# Side-chain replacements in a minibinder against leucine-responsive regulatory protein

The starting design was a helical minibinder of 93 residues, modelled against leucine-responsive regulatory protein.

Target sequence: MDTQTAGPLFNLTEKDRQLLGLLQANAREPTASLARKLEVSRSSVQERITRLEKAGVITGYSVRIDQNRLQQTINCFTMTSCTNKSYTDVMTSLRKMDSVQAVYAVSGESDFIIHLATPTLSELNAELTRINMIKGVAHTASHIVMETKFSRKLTV

Starting binder sequence: SSPFAKRALREMQKKMRKLADKSYDEVIKAFRKYVKKVAKALKKNGETRFANRVERKLNEAADWLKKLIKEGNLKDSALLVKLLNLLIDSFIQ

Modelled complex:
Amino acid sequence: MDTQTAGPLFNLTEKDRQLLGLLQANAREPTASLARKLEVSRSSVQERITRLEKAGVITGYSVRIDQNRLQQTINCFTMTSCTNKSYTDVMTSLRKMDSVQAVYAVSGESDFIIHLATPTLSELNAELTRINMIKGVAHTASHIVMETKFSRKLTV
Amino acid sequence: SSPFAKRALREMQKKMRKLADKSYDEVIKAFRKYVKKVAKALKKNGETRFANRVERKLNEAADWLKKLIKEGNLKDSALLVKLLNLLIDSFIQ
Repeated sequence: MDTQTAGPLFNLTEKDRQLLGLLQANAREPTASLARKLEVSRSSVQERITRLEKAGVITGYSVRIDQNRLQQTINCFTMTSCTNKSYTDVMTSLRKMDSVQAVYAVSGESDFIIHLATPTLSELNAELTRINMIKGVAHTASHIVMETKFSRKLTV
Repeated sequence: SSPFAKRALREMQKKMRKLADKSYDEVIKAFRKYVKKVAKALKKNGETRFANRVERKLNEAADWLKKLIKEGNLKDSALLVKLLNLLIDSFIQ
């Protein structure tokens, strides 16, 4: 029975939600196992996956890597305030910096929070200096991550 | 933070900048001494909760940086001083 309409992205069935959750936990879970857990046929699982991929709900697959086994990554969150009307130019400069993992527009006194990730503290210092020198950046307040207590990726 | 706390922490940063030529051990020892002095001054000014938080958080950060020194992750004492002052600045805003 087709329960999806012209707006399928916001009208996910309960089975589709459960499927997405299982795939987020283990993208390599066998189709037979998914079918048993969802109480549907294996062909139904495949049809749902294909539909969700075509609809752009599933945008891709990746691996989770323990970065500490590869190399240390130094993370920093920098609260940033811009001078009047410089916001777009500052964003353009930040987009060019590979060390900038994310920028969040936030409520409160700061304009945004920059997530920096660098291999070393020396590089972090250089990147923070570079950010402070961007025309239109007025103030920054940086918080270096000493330890990640936990991190969560499941959103279903 | 209060105007008194901001002044005490900024004065600490000025003192730290004079240590960029010292050994890692000298910088860390001086930093811990300054943290204790600032916490004491804050307690005398009636800011005991803030003093306890500053002392705890800055000593935790010093412990973390000492581990990074032991692991060879710091280039020199000038960088150590800059990083310690960045950590102090987070209490100033």

The binder sat across a target helix and a neighbouring strand. On the helix side, its Leu68 (helix 3), Leu74 (a loop) and Leu83 (helix 4) gathered around target Leu121, while its Leu79 lay against target Ser122 and Asn125. On the strand side, binder Leu86 rested on target Ser142 and Ile144. Binder Trp64, from helix 3, covered target Ile144 and Met146 and hydrogen-bonded to the latter's backbone.

All structures and effects on binding described here were computed, not measured. Each step altered the best binder so far, called the reference, and was compared with it.

## Step 1: p.Tyr34Thr

The replacement p.Tyr34Thr left predicted affinity about the same. Neither tyrosine nor threonine at this helix 2 position kept any contact with the target, and the starting design remained the reference.

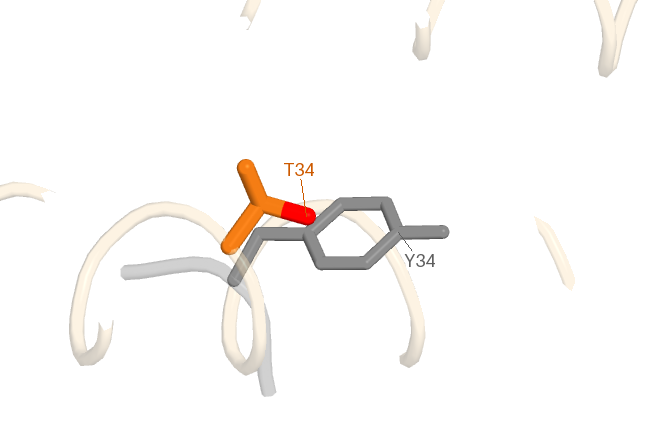
Binder p.Tyr34Thr is shown with the old side chain gray and the new one orange; target residues, blue in close-ups, are too distant to appear. Only one of the repeated predictions is pictured each time, with dashes for its possible hydrogen bonds; the text goes by what most predictions agree on, which may be fewer bonds.

## Step 2: p.Leu86Ser

With p.Leu86Ser, predicted affinity was lower, and the reference stood. Leucine had reached from helix 4 to target Ser142 and Ile144. The variant could not be placed reliably, but a small, polar serine probably covers that isoleucine poorly.

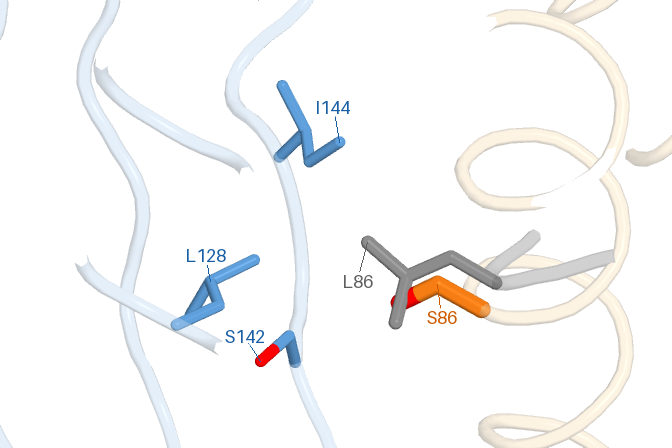
Binder p.Leu86Ser is shown with target Leu128, Ser142 and Ile144.

## Step 3: p.Trp64Phe/p.Leu86Thr

The pair p.Trp64Phe/p.Leu86Thr was expected to hurt binding and was dropped. No dependable pose emerged. Phenylalanine lacks the ring NH that tryptophan can offer the backbone of target Met146, and threonine gives target Ile144 less nonpolar surface than leucine. Either loss could have mattered.

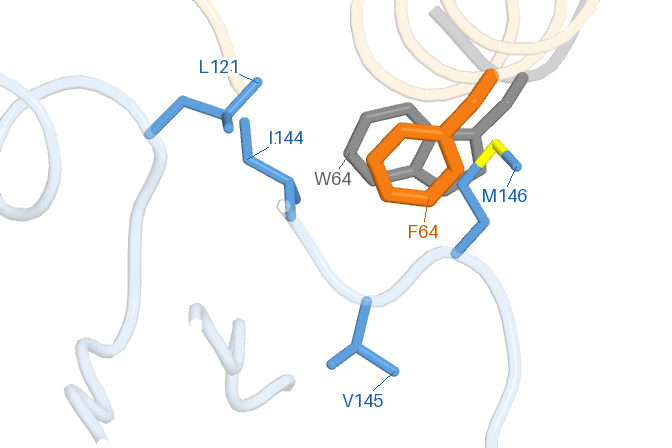
Binder p.Trp64Phe is shown with target Leu121, Ile144, Val145 and Met146.

## Step 4: p.Leu83Lys

Predicted affinity was far lower after p.Leu83Lys, so leucine stayed. It had met target Leu121 in a hydrophobic contact. The variant's placement was uncertain, but the cost of burying a charge there is a likely explanation.

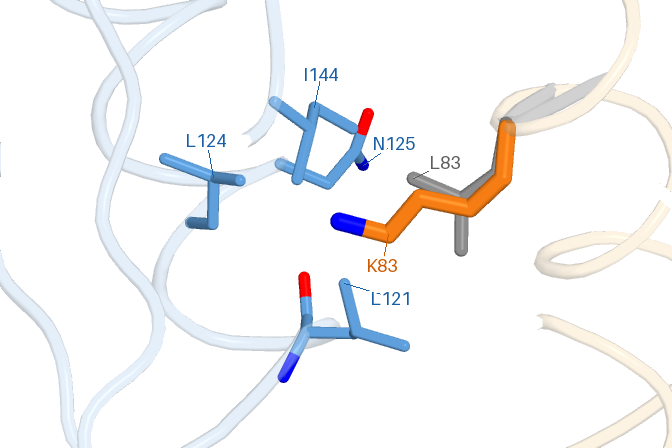
Binder p.Leu83Lys, laid onto the earlier design's pose, is shown with target Leu121, Leu124, Asn125 and Ile144.

## Step 5: p.Leu79Val/p.Asp89Glu

Making p.Leu79Val/p.Asp89Glu scarcely changed predicted binding, and neither replacement was kept. The shorter valine held target Asn125 but lost Ser122, and glutamate gave up the aspartate's faint contact with target Thr140. New contacts may have compensated: binder Trp64 reached target Leu121, while binder Asn73 met target Thr120 and hydrogen-bonded to the Leu121 backbone.

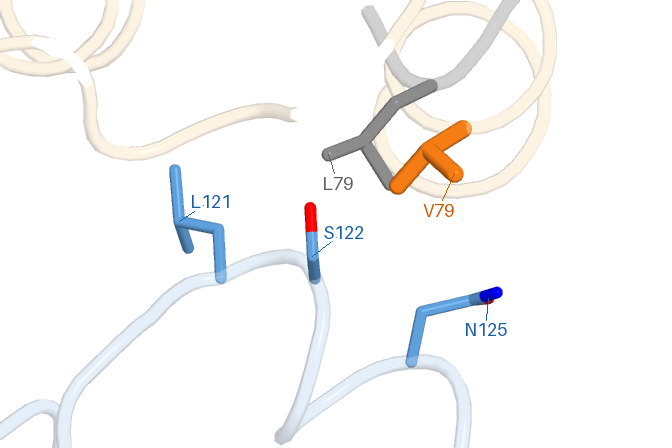
Binder p.Leu79Val is shown with target Leu121, Ser122 and Asn125.

## Step 6: p.Leu87Phe

The replacement p.Leu87Phe was predicted to boost binding and entered the reference. Leucine at this helix 4 position had made no lasting target contact, whereas phenylalanine lay against target Ile144 and Met146. The larger ring apparently bridged a gap to the hydrophobic patch already used by binder Trp64.

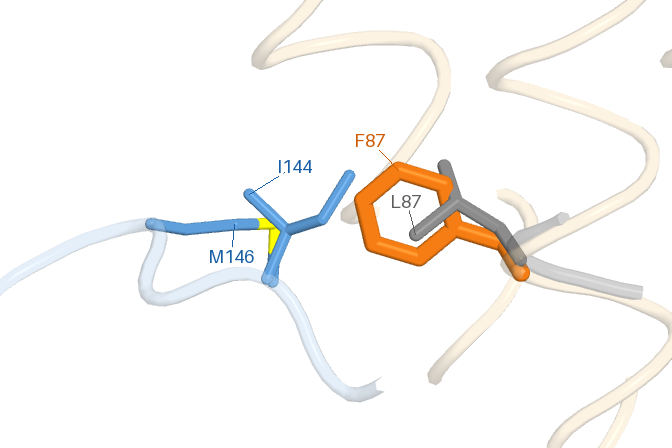
Binder p.Leu87Phe is shown with target Ile144 and Met146.

## Step 7: p.Lys82Asn/p.Leu86Ile

With p.Lys82Asn/p.Leu86Ile, predicted affinity was higher, and both were carried forward. Binder position 82 only grazed target Asn125 before and after. Binder Leu86 had been sitting loosely by target Leu128, Ser142 and Ile144, and isoleucine settled onto the last two. Its branching may fit the strand better, though neither replacement was tested alone.

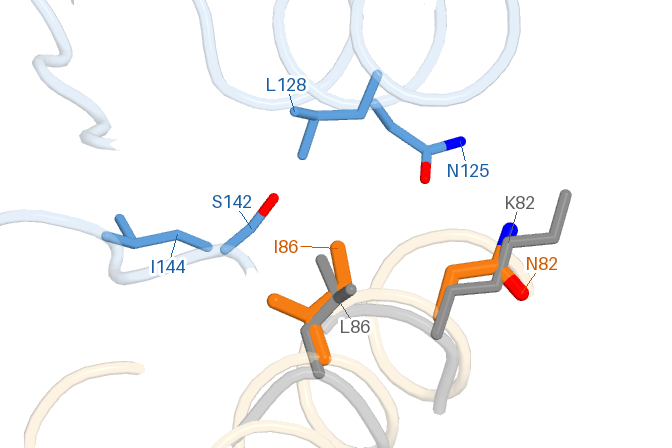
Binder p.Lys82Asn/p.Leu86Ile is shown with target Asn125, Leu128, Ser142 and Ile144.

## Step 8: p.Ala61Ile

The replacement p.Ala61Ile was predicted to diminish binding and was set aside. Isoleucine in helix 3 pressed on target Met146, which alanine had only brushed. However, binder Phe87 lost target Met146, binder Ile86 lost target Ile144, and binder Leu79 lost its hold on target Leu121. The added bulk seems to have displaced more useful packing.

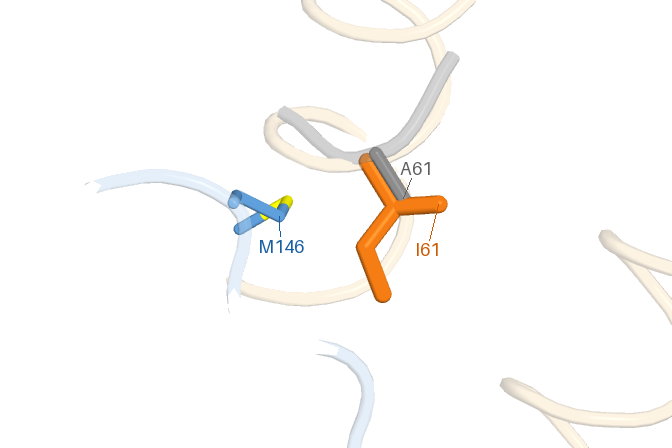
Binder p.Ala61Ile is shown with target Met146.

## Step 9: p.Leu74Ile/p.Lys75Glu

The loop pair p.Leu74Ile/p.Lys75Glu was expected to help, and this variant became the reference. Isoleucine touched target Leu121 less than leucine had, while glutamate hydrogen-bonded to target Ser122, which lysine had hardly reached. A carboxylate is a good partner for serine, but the pairing leaves each replacement's contribution open.

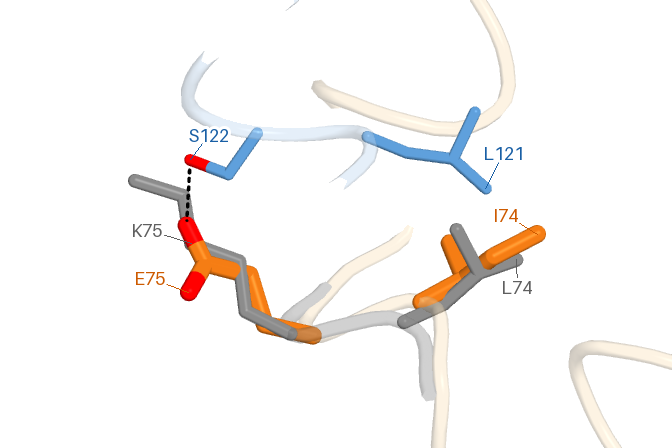
Binder p.Leu74Ile/p.Lys75Glu is shown with target Leu121 and Ser122.

## Step 10: p.Glu75Pro

After p.Glu75Pro, predicted affinity was essentially unchanged, and glutamate was retained. Proline lost the hydrogen bond and merely skimmed target Ser122. Perhaps that bond was worth little, or a stiffer loop offset its loss.

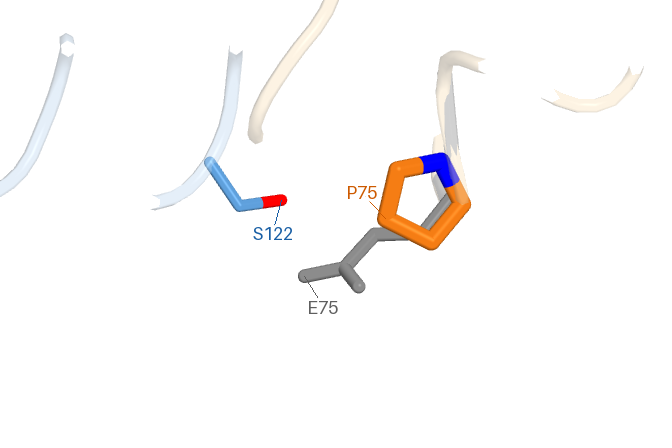
Binder p.Glu75Pro is shown with target Ser122.

## Step 11: p.Asp89Gly

Predicted affinity was higher with p.Asp89Gly, which joined the reference. Aspartate had lightly touched target Thr140 and Ala141, and glycine brushed only Ala141. Elsewhere, binder Asn82 closed onto target Asn125, binder Ile86 reached target Leu128, and the backbone of binder Ile92 hydrogen-bonded to target His139. Removing the charged side chain may have let helix 4 sit closer.

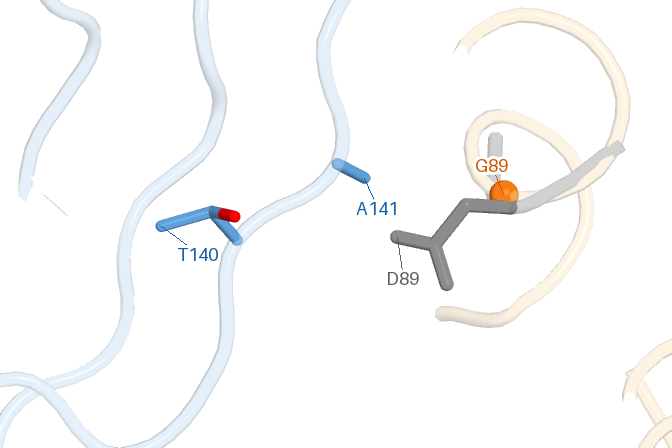
Binder p.Asp89Gly is shown with target Thr140 and Ala141.

## Step 12: p.Trp64Arg/p.Ile86Lys

Together, p.Trp64Arg/p.Ile86Lys were predicted to diminish binding sharply and were discarded. The variant had no trustworthy pose. The old side chains had between them covered target Leu128, Ser142, Ile144 and Met146, a largely nonpolar surface that presumably suits positive charges poorly.

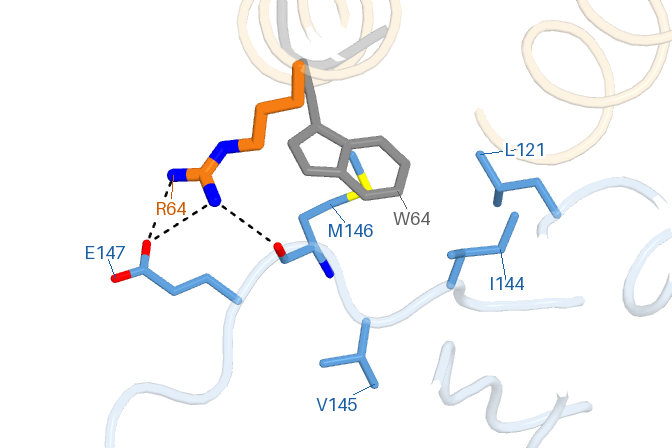
Binder p.Trp64Arg is shown with target Leu121, Ile144, Val145, Met146 and Glu147.

## Step 13: p.Arg10Tyr/p.Leu83Pro

The combination p.Arg10Tyr/p.Leu83Pro gave far lower predicted affinity, and the reference held. Binder position 10, in helix 1, engaged the target in neither form. Proline kept target Leu121 and added Asn125, binder Ile74 gained packing on that leucine, and binder Asn82 hydrogen-bonded to that asparagine. Yet binder Leu79 lost both of those residues, and binder Ile86 lost target Leu128. Proline, lacking a backbone NH, probably distorted helix 4, although its effect was not isolated.

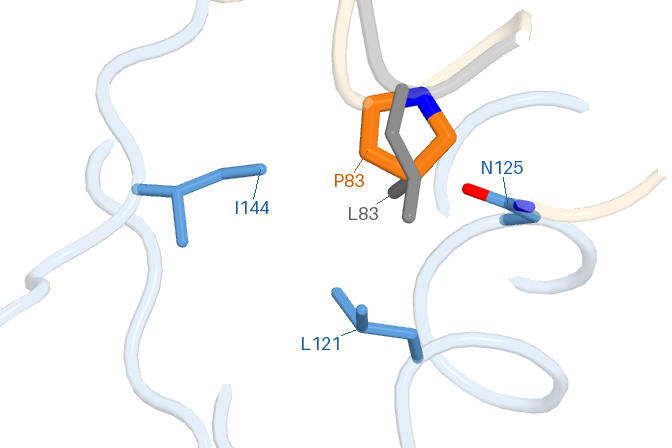
Binder p.Leu83Pro is shown with target Leu121, Asn125 and Ile144.

## Step 14: p.Leu83Lys/p.Ser90His

The pair p.Leu83Lys/p.Ser90His was expected to hurt badly and was not adopted. Leucine had rested on target Leu121 and serine on target His143, and the new side chains could not be located with confidence. Given step 4, lysine alone could account for the drop, leaving histidine's effect unknown.

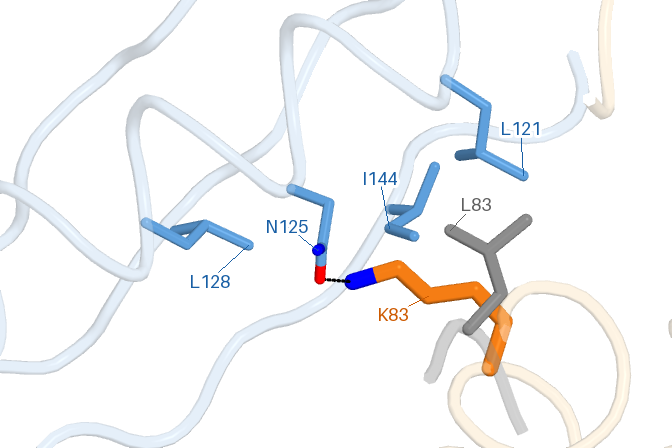
Binder p.Leu83Lys is shown with target Leu121, Asn125, Leu128 and Ile144.

## Step 15: p.Ser90Gln

With p.Ser90Gln, predicted affinity was lower, so serine stayed. Glutamine preserved the contact with target His143, and both lay against target Ser142 and hydrogen-bonded to its backbone. Meanwhile, binder Ile86 lost target Leu128, and binder Ile92 lost its bond to target His139. The longer side chain may have propped helix 4 away from the target.

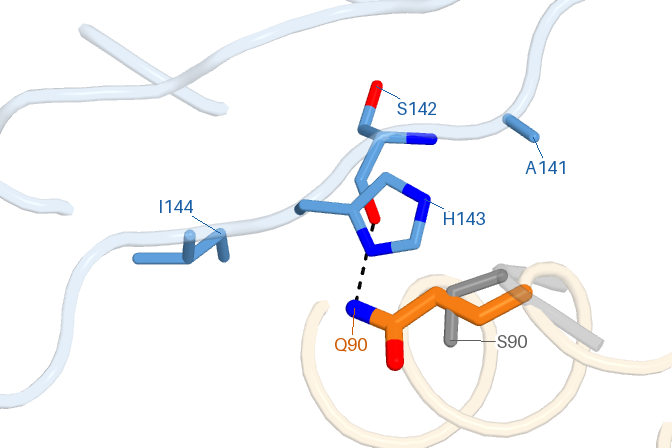
Binder p.Ser90Gln is shown with target Ala141, Ser142, His143 and Ile144.

## Step 16: p.Gln93Phe

The replacement p.Gln93Phe was about neutral for predicted binding and was not kept. At the binder's C terminus, glutamine had grazed target Met79, Glu109, Ser110, His139 and Ala141. Phenylalanine made fuller contact with these and with target Thr140, so the contacts do not explain the lack of gain.

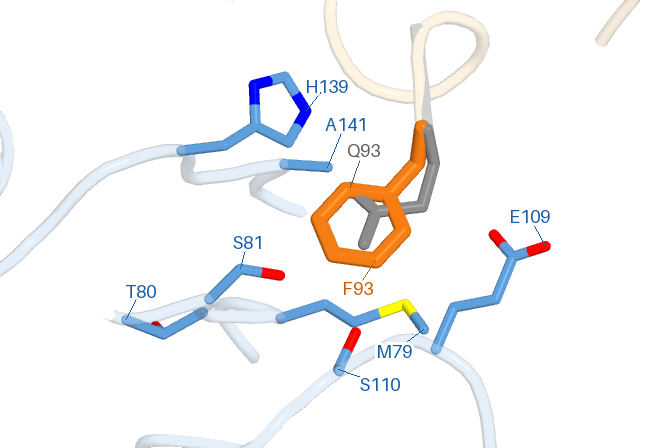
Binder p.Gln93Phe is shown with target Met79, Thr80, Ser81, Glu109, Ser110, His139 and Ala141.

## The resulting design and the target's preferences

The best design was the reference from step 11, carrying p.Leu74Ile/p.Lys75Glu/p.Lys82Asn/p.Leu86Ile/p.Leu87Phe/p.Asp89Gly. Its predicted affinity was far higher than the starting design's, and its interface was modelled with confidence.

Final binder sequence: SSPFAKRALREMQKKMRKLADKSYDEVIKAFRKYVKKVAKALKKNGETRFANRVERKLNEAADWLKKLIKEGNIEDSALLVNLLNIFIGSFIQ

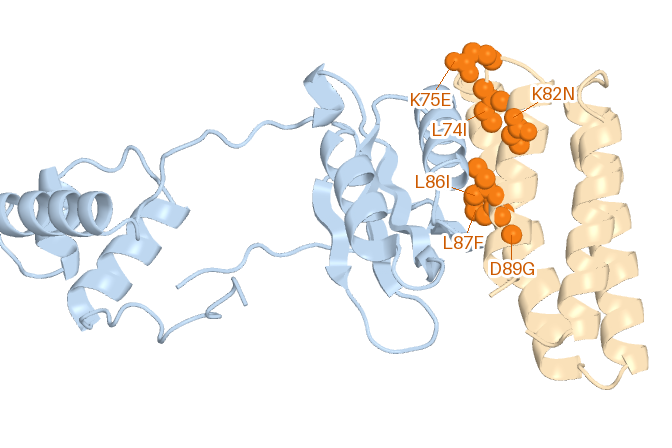
The whole final complex is shown with the target pale blue, the binder pale orange and the side chains that differ from the start as orange spheres.

The predictions favored hydrophobic cover over two parts of the target. Around target Ile144 and Met146, that meant binder Trp64 with its hydrogen bond to the target backbone, an aromatic ring at binder position 87, and a branched aliphatic residue at 86. At target Leu121, it meant binder Leu83, supported by Leu79. Around this core, binder Asn82 met target Asn125, and the backbone of binder Ile92 bonded to target His139. Small residues were preferred at binder positions 61, 89 and 90, while 34, 75 and 93 tolerated the replacements tried there singly.

The predictions argued against charge in the core, most directly at binder position 83, against polar residues at 86, and probably against proline within helix 4. They also disfavored larger side chains that gained a local contact at the expense of packing elsewhere.